# Mutating a nanobody against Prolectin

The target is C-type lectin domain family 17, member A (Prolectin) from Percomorphaceae, possibly a single domain of it.

Target sequence: METKWKDDNVTRAQWSIDQYCPKDNNRRTCKACQSGWLNSTSICYAVNNAERSYHKTWEEARENCTGKNSDLAVIVNEAQKKFTTDNSWSSSGISGYWIGLKVEDGRWKWVDGTNLTNDSWIEPPVNGRCATSLQSQGWRSVNCADKNAWICGKKALSV

Starting nanobody, numbered sequentially along the chain: QVQLVESGGALVQPGGSLRLSCAASGFTIRDALLRWYRQAPGKEREWVAGMLPRSDSTSYEDSVKGRFTISRDDARNTVYLQMNSLKPEDTAVYYCNVQGNDDYWGQGTQVTVSS

Predicted structure:
Amino acid sequence: METKWKDDNVTRAQWSIDQYCPKDNNRRTCKACQSGWLNSTSICYAVNNAERSYHKTWEEARENCTGKNSDLAVIVNEAQKKFTTDNSWSSSGISGYWIGLKVEDGRWKWVDGTNLTNDSWIEPPVNGRCATSLQSQGWRSVNCADKNAWICGKKALSV
Amino acid sequence: QVQLVESGGALVQPGGSLRLSCAASGFTIRDALLRWYRQAPGKEREWVAGMLPRSDSTSYEDSVKGRFTISRDDARNTVYLQMNSLKPEDTAVYYCNVQGNDDYWGQGTQVTVSS
């Protein structure tokens, strides 16, 4: 079996085919994102707004996303920021949604290893802090051990 | 294919109530972002309310909070907007929006609140 899961789009697409390419009248119609994920700006997003008892620390939320062949959302431009923030709704019991931004070595770093490029989007880095998104408030620096809702993201398939 | 059939728009007096319905076919609303928008004459379409996929999480534009309630019935594949304490400024065409991989819109239903 293939050993290059992340870089082998053909193998990954084949074992995901039923979620991305559902049958309708004996025809498969392929979608850029799996069922239940939102397609915007060529990224598939899952907004995980579980009740407070199911909230997760940043690391637990990241593990949830990687278990779905994704990661916590990486946001690199204004359009991505607008979409994810607009859908980070403040429901009862939700004070934030984890995104894939964490302080490492005194810098804000995305889960893909790149650095935050727009410093104005969040408070200065403090060790032990991770970023949340919330509608109307934008991004906030909070303790990574806090329990929050979360947003997963992954690149949309070309269809 | 996806069809969104809106109903419930009417002429009402200030202080009245209406319930808008948006029946979906060809798409399971449980898996989609559900939204209501409205467009008053000569104005841009504006967001009113939303409901996240697979969730009871909702959000509302400030001027309708406490008066409007978005809900859904997954068994009937229908999304609703309950509008209470209606005001003349709520007069608009109301649009149902369903977004997942694709972004679908209803034809709109007219709500008129006469002063």

All structures and binding outcomes here are computed predictions, and none has been tested by experiment.

## Candidate 1: S57G

Ser57, in the binder's CDR2, hydrogen-bonds to the target's Asn49 and Ser91 and rests against Asn49. Bearing the S57G substitution, the binder is predicted to bind much less strongly. No reliable pose emerges. Glycine removes the hydroxyl and loosens the backbone, which this starting interface may be too fragile to absorb.

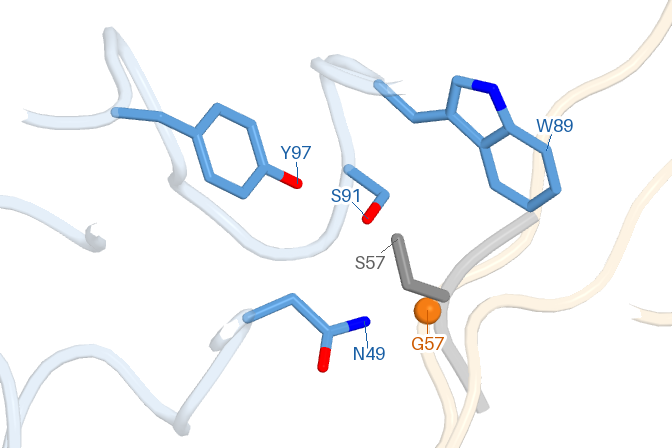
S57G near target Asn49 and Ser91, with the old side chain gray, the new residue orange and target residues blue. These views use one predicted model apiece and draw its polar contacts as dashes; the discussion ignores those that don't recur across predictions.

## Candidate 2: Q99L

Gln99, in the binder's CDR3, packs against Phe83 on a target helix. Relative to the running best, Q99L makes the predicted interaction stronger. Leu99 keeps the same partner, and a nonpolar side chain probably suits the aromatic ring better than an amide that prefers water. Q99L is carried forward.

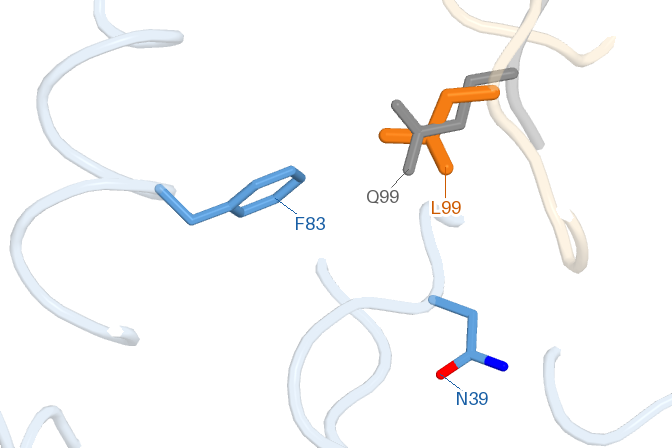
Q99L beside target Asn39 and Phe83.

## Candidate 3: L99F/N101L

In CDR3, Leu99 touches the target's Phe83. Binder Asn101 lies against target Lys31 and Cys33, hydrogen-bonds to the backbone of Ala32 and Cys33, and bonds through its own backbone to Asn39. The short version for L99F/N101L: likely much worse binding, with no dependable placement on the target. Leucine cannot make the amide's hydrogen bonds, and phenylalanine may be too bulky at 99. Either could be responsible.

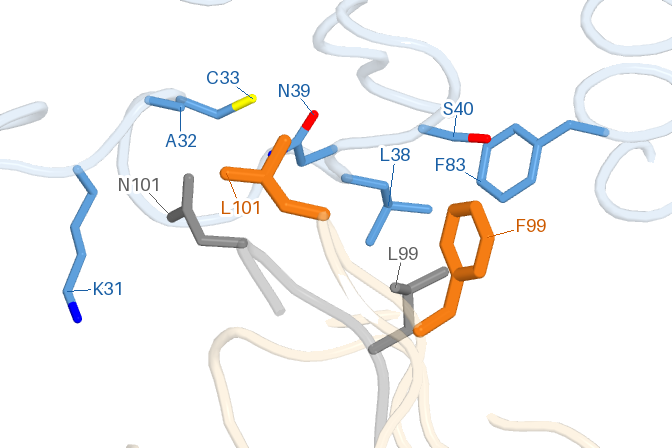
L99F/N101L laid onto the earlier pose, near target Lys31, Ala32, Cys33 and Phe83.

## Candidate 4: L33I/S59Q

The binder's Leu33, in CDR1, packs against target Leu38 and Trp89, and its Ser59, in CDR2, also touches Trp89. With these substitutions, the binder is expected to bind far less strongly, and its position becomes uncertain. Isoleucine branches closer to the backbone and glutamine is longer than serine, so either might upset the fit around the tryptophan.

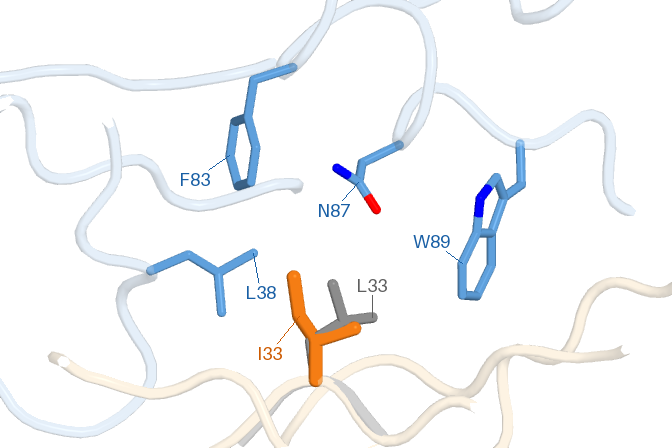
L33I laid onto the earlier pose, among target Leu38, Phe83, Asn87 and Trp89.

## Candidate 5: G50D/G100S

Gly50, in CDR2, only grazes the target's Trp89. Gly100, in CDR3, makes a backbone-to-backbone hydrogen bond with Asn39 on a target strand. Relative to the running best, G50D/G100S makes the modelled interaction much weaker. The complex no longer settles convincingly. A charge near the tryptophan may be costly, or a side chain at 100 may disturb the close backbone approach.

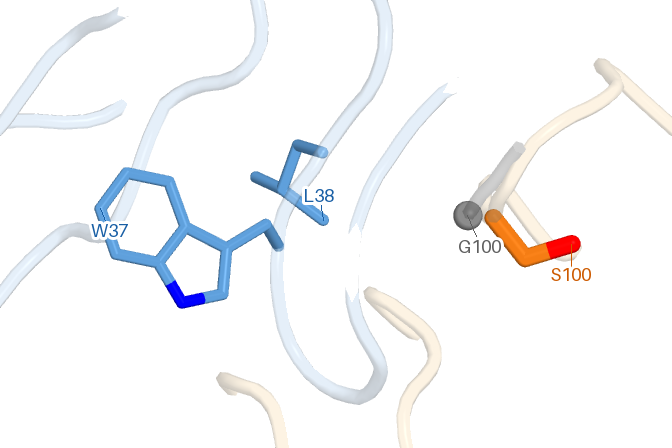
G100S laid onto the earlier pose, beside target Trp37 and Leu38.

## Candidate 6: S57D/N101F

The binder's Ser57 hydrogen-bonds to target Asn49 and Ser91, while its Asn101 holds the target loop from Lys31 to Cys33. The short version for S57D/N101F: likely much worse binding. No trustworthy pose is found. Phenylalanine offers no side-chain hydrogen bonds to that loop, and aspartate adds a charge beside neutral partners, but their effects cannot be separated.

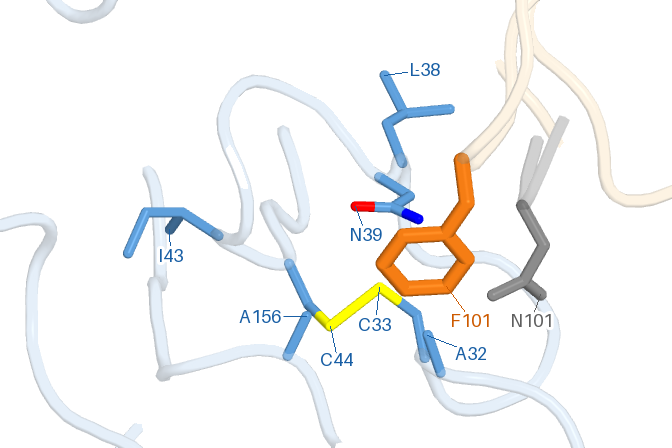
N101F laid onto the earlier pose, near target Ala32, Cys33, Leu38 and Asn39.

## Candidate 7: S57Y/G100P

This candidate changes the binder's Ser57, next to target Asn49 and Ser91, and its Gly100, paired with the backbone of target Asn39. Bearing both substitutions, the binder is predicted to bind much less strongly and cannot be placed with confidence. Proline lacks a backbone NH and restricts the loop's shape, which could break the pairing. Tyrosine may also crowd the space around 57.

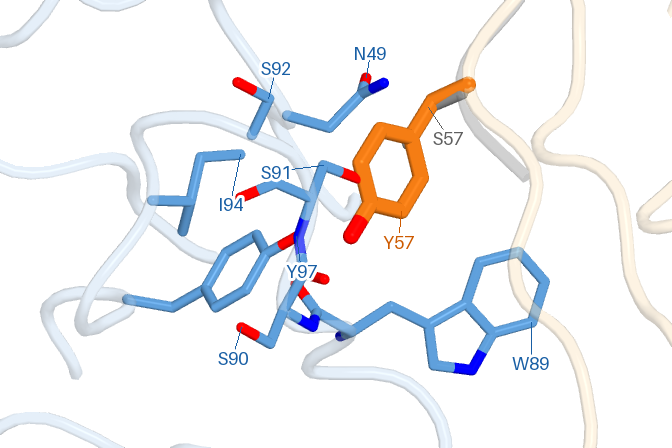
S57Y laid onto the earlier pose, near target Asn49, Trp89, Ser91 and Tyr97.

## Candidate 8: L33F

The binder's Leu33 sits against target Leu38 and Trp89. Relative to the running best, L33F makes the predicted interaction far weaker, leaving the pose unresolved. Phenylalanine is still hydrophobic, so the likely problem is fitting a larger, rigid ring where leucine sits.

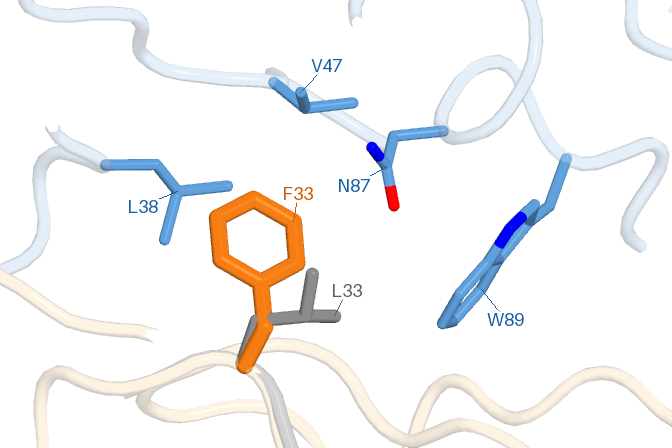
L33F laid onto the earlier pose, among target Leu38, Val47, Asn87 and Trp89.

## Candidate 9: S55T

Ser55, in CDR2, hydrogen-bonds to the target's Asn49. The short version for S55T: likely much worse binding, without a well-defined complex. Threonine keeps the hydroxyl, so the contact alone does not explain the loss. The added methyl group might misalign it or strain the loop.

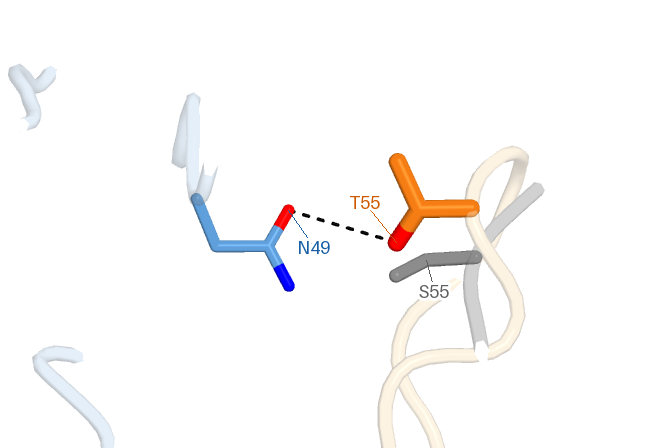
S55T beside target Asn49.

## Candidate 10: D31S/L52Y

Asp31, in CDR1, rests on the target's Ser35 and Gly36. Leu52, in CDR2, packs against the target's Val47, Asn49 and Trp89. Bearing D31S/L52Y, the binder is predicted to bind more strongly.

Tyr52 keeps all three packing partners and adds hydrogen bonds to target Tyr97 and the backbone of Asn87 and Trp89. Ser31 hydrogen-bonds to target Ser35, as does the binder's Arg54. Binder Leu33 now also reaches target Asn87, and framework Trp47 meets target Gln135. A ring with a polar tip seems well matched to this mixed surface, although the gain cannot be assigned to one mutation. Both are carried forward.

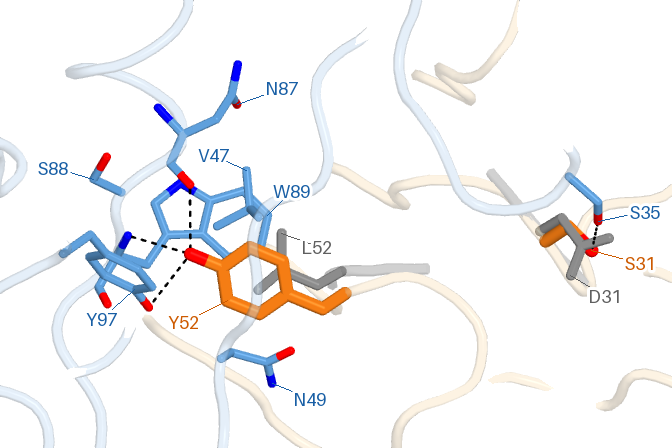
D31S/L52Y with target Ser35, Val47, Asn49, Asn87, Trp89 and Tyr97.

## Candidate 11: Y52I/S59N

The binder's Tyr52 both packs and hydrogen-bonds around target Trp89. Its Ser59 touches that tryptophan and now bonds to the backbone of target Ser90. Relative to the running best, Y52I/S59N makes the computed interaction much weaker, and no credible pose remains. Isoleucine gives up the ring and hydroxyl, a plausible cause, though the larger asparagine at 59 could contribute.

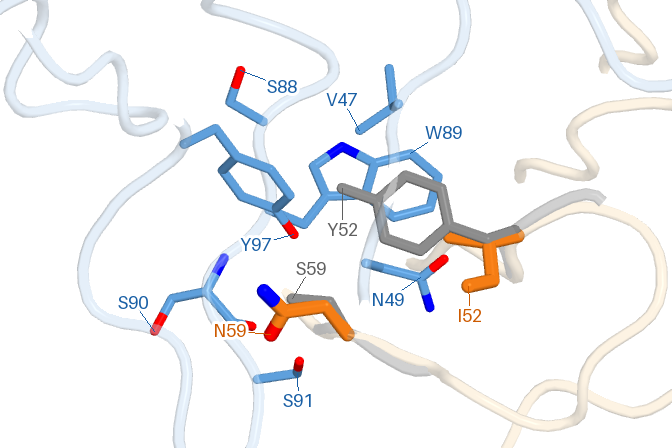
Y52I/S59N laid onto the earlier pose, near target Val47, Trp89, Ser90 and Tyr97.

## Candidate 12: N101T

The binder's Asn101 uses its side chain to hydrogen-bond to the backbone of target Ala32 and Cys33. The short version for N101T: likely much worse binding. The binder's placement is unreliable. Threonine is polar, but it is shorter and probably cannot reproduce the amide's donor and acceptor arrangement.

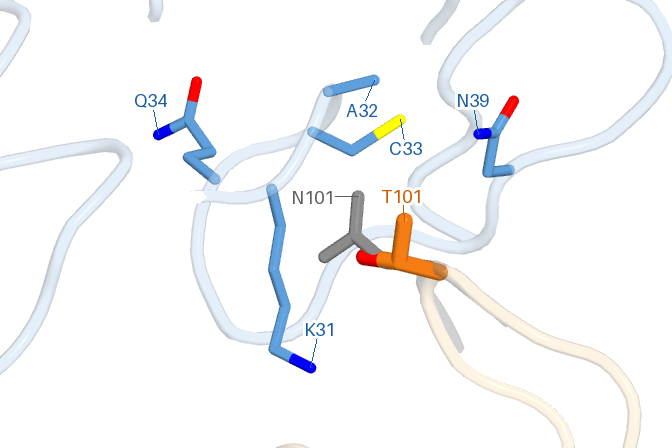
N101T near target Lys31, Ala32, Cys33 and Asn39.

## Candidate 13: L33Y

The binder's Leu33 contacts target Leu38, Asn87 and Trp89. Bearing the L33Y substitution, the binder is expected to bind far less strongly, with no clear docking arrangement. The result resembles L33F, suggesting that an aromatic ring fits poorly here, with or without a hydroxyl.

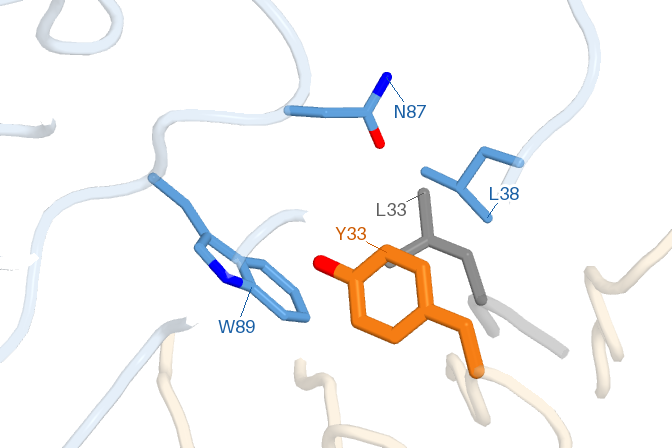
L33Y among target Leu38, Asn87 and Trp89.

## Candidate 14: G50A/P53I

In CDR2, Gly50 brushes the target's Trp89, and Pro53 makes only slight contact with the target's Gly36 and Leu38. Relative to the running best, G50A/P53I makes the predicted interaction much weaker. The pose is left in doubt. Such light contacts explain little, but glycine and proline have unusual backbone preferences, and either may help shape the loop carrying Tyr52.

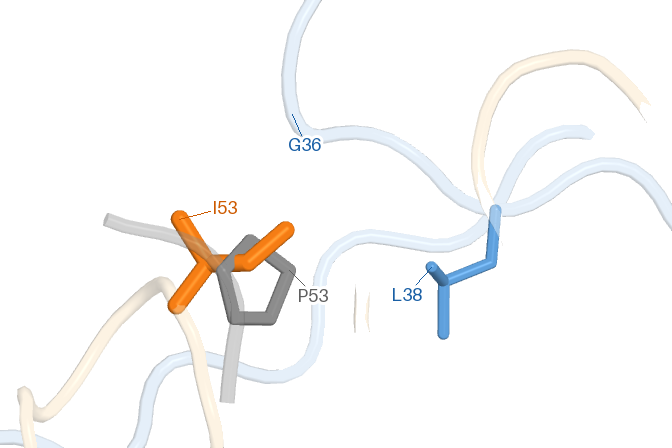
P53I laid onto the earlier pose, beside target Gly36 and Leu38.

## Candidate 15: Y52N

The binder's Tyr52 lies against target Val47, Asn49 and Trp89 and hydrogen-bonds to Asn87, Trp89 and Tyr97. The short version for Y52N: likely much worse binding, with no convincing complex. Asparagine can hydrogen-bond, but probably lacks both tyrosine's reach and the nonpolar surface that tyrosine and the original leucine provide.

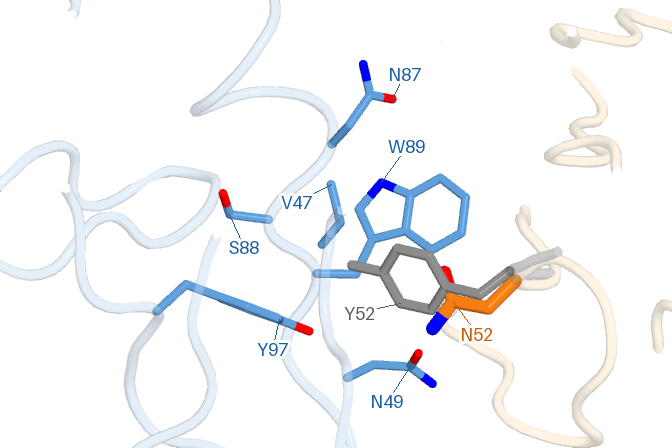
Y52N laid onto the earlier pose, among target Val47, Asn49, Asn87, Trp89 and Tyr97.

## Candidate 16: I29L

Ile29, in CDR1, has no consistent contact with the target. Bearing the I29L substitution, the binder is predicted to bind more strongly. Leu29 makes no steady contact either. Elsewhere, binder Arg54 gains packing against target Ser35, while binder Ser31 loses its hydrogen bond to that residue. This exchange does not clearly explain the gain, which may reflect a shift in the loop. I29L is carried forward.

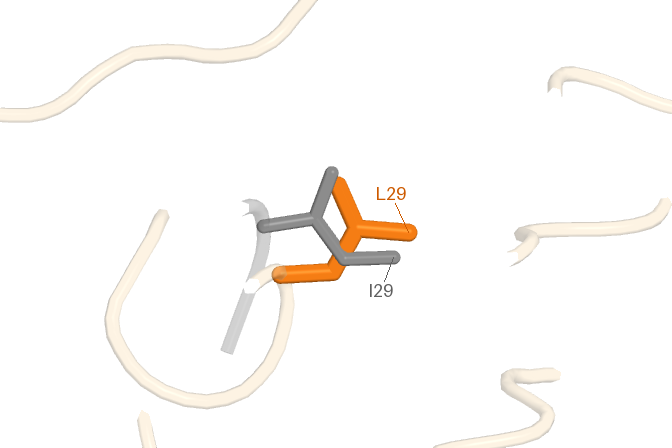
I29L, with no target residue close enough to be drawn.

## Candidate 17: R54I/S57G

In CDR2, Arg54 packs against and hydrogen-bonds to the target's Ser35, and Ser57 hydrogen-bonds to the target's Asn49. Relative to the running best, R54I/S57G makes the predicted interaction stronger.

Ile54 only skims target Gly36, and Gly57 hardly meets target Asn49, so the contacts do not account for the improvement. S57G alone was strongly unfavorable in the starting design. Here Ile54, or the support gained from earlier mutations, may make the serine dispensable. Both mutations are kept.

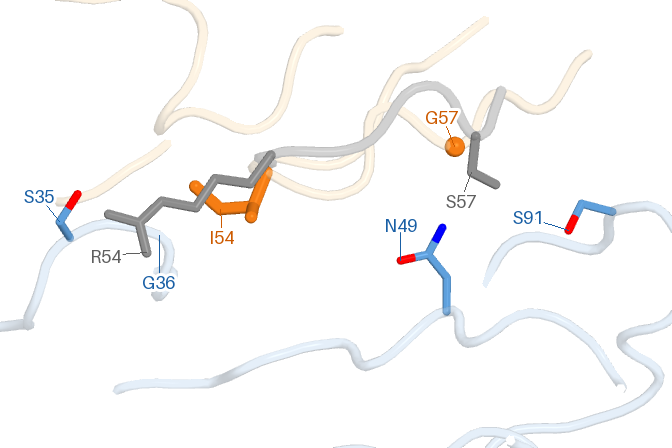
R54I/S57G near target Ser35, Gly36, Asn49 and Ser91.

## The resulting design

The best design overall carries I29L/D31S/L52Y/R54I/S57G/Q99L. It is predicted to bind far better than the starting nanobody, and its interface is modelled with confidence.

Final sequence: QVQLVESGGALVQPGGSLRLSCAASGFTLRSALLRWYRQAPGKEREWVAGMYPISDGTSYEDSVKGRFTISRDDARNTVYLQMNSLKPEDTAVYYCNVLGNDDYWGQGTQVTVSS

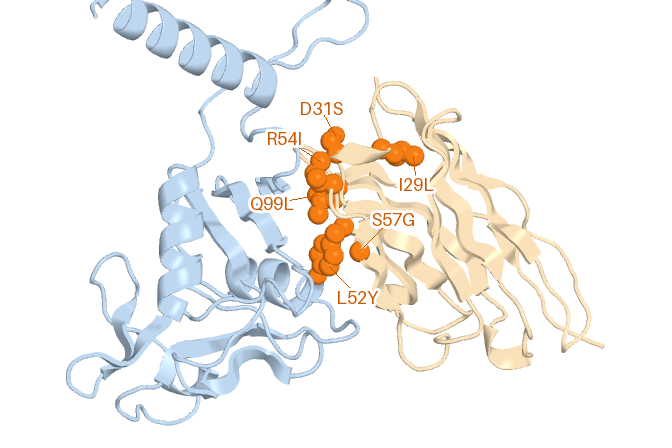
The whole final complex, with the target pale blue, the binder pale orange and side chains that differ from the start as orange spheres.

## What the predictions favor against this target

The predictions favor a close fit around the target's Trp89, which is contacted by binder Leu33, Arg35, Trp47, Tyr52 and Ser59. Position 52 does best with tyrosine, combining nonpolar packing with hydrogen bonds, and poorly with asparagine. Position 33 favors leucine, against target Leu38 and Asn87 as well, and aromatic rings there are best avoided. Nearby, binder Ser55 and Ser59 supply small hydrogen-bonding groups for target Asn49 and the Ser90 backbone. Even threonine is disfavored at 55.

CDR3 provides a second anchor. The predictions favor leucine at 99 against target Phe83, glycine at 100 pairing with the Asn39 backbone, and asparagine at 101 bonding to the Ala32 and Cys33 backbone. Every candidate replacing the binder's Gly50, Pro53, Ser59 or Gly100 fares badly, so keeping them is prudent, though each changes only alongside another mutation.

Binder positions 29, 31, 54 and 57 accept changes in the modelled complex, but context matters: glycine at 57 is disfavored alone in the starting design and accepted alongside Ile54 once the other mutations are in place.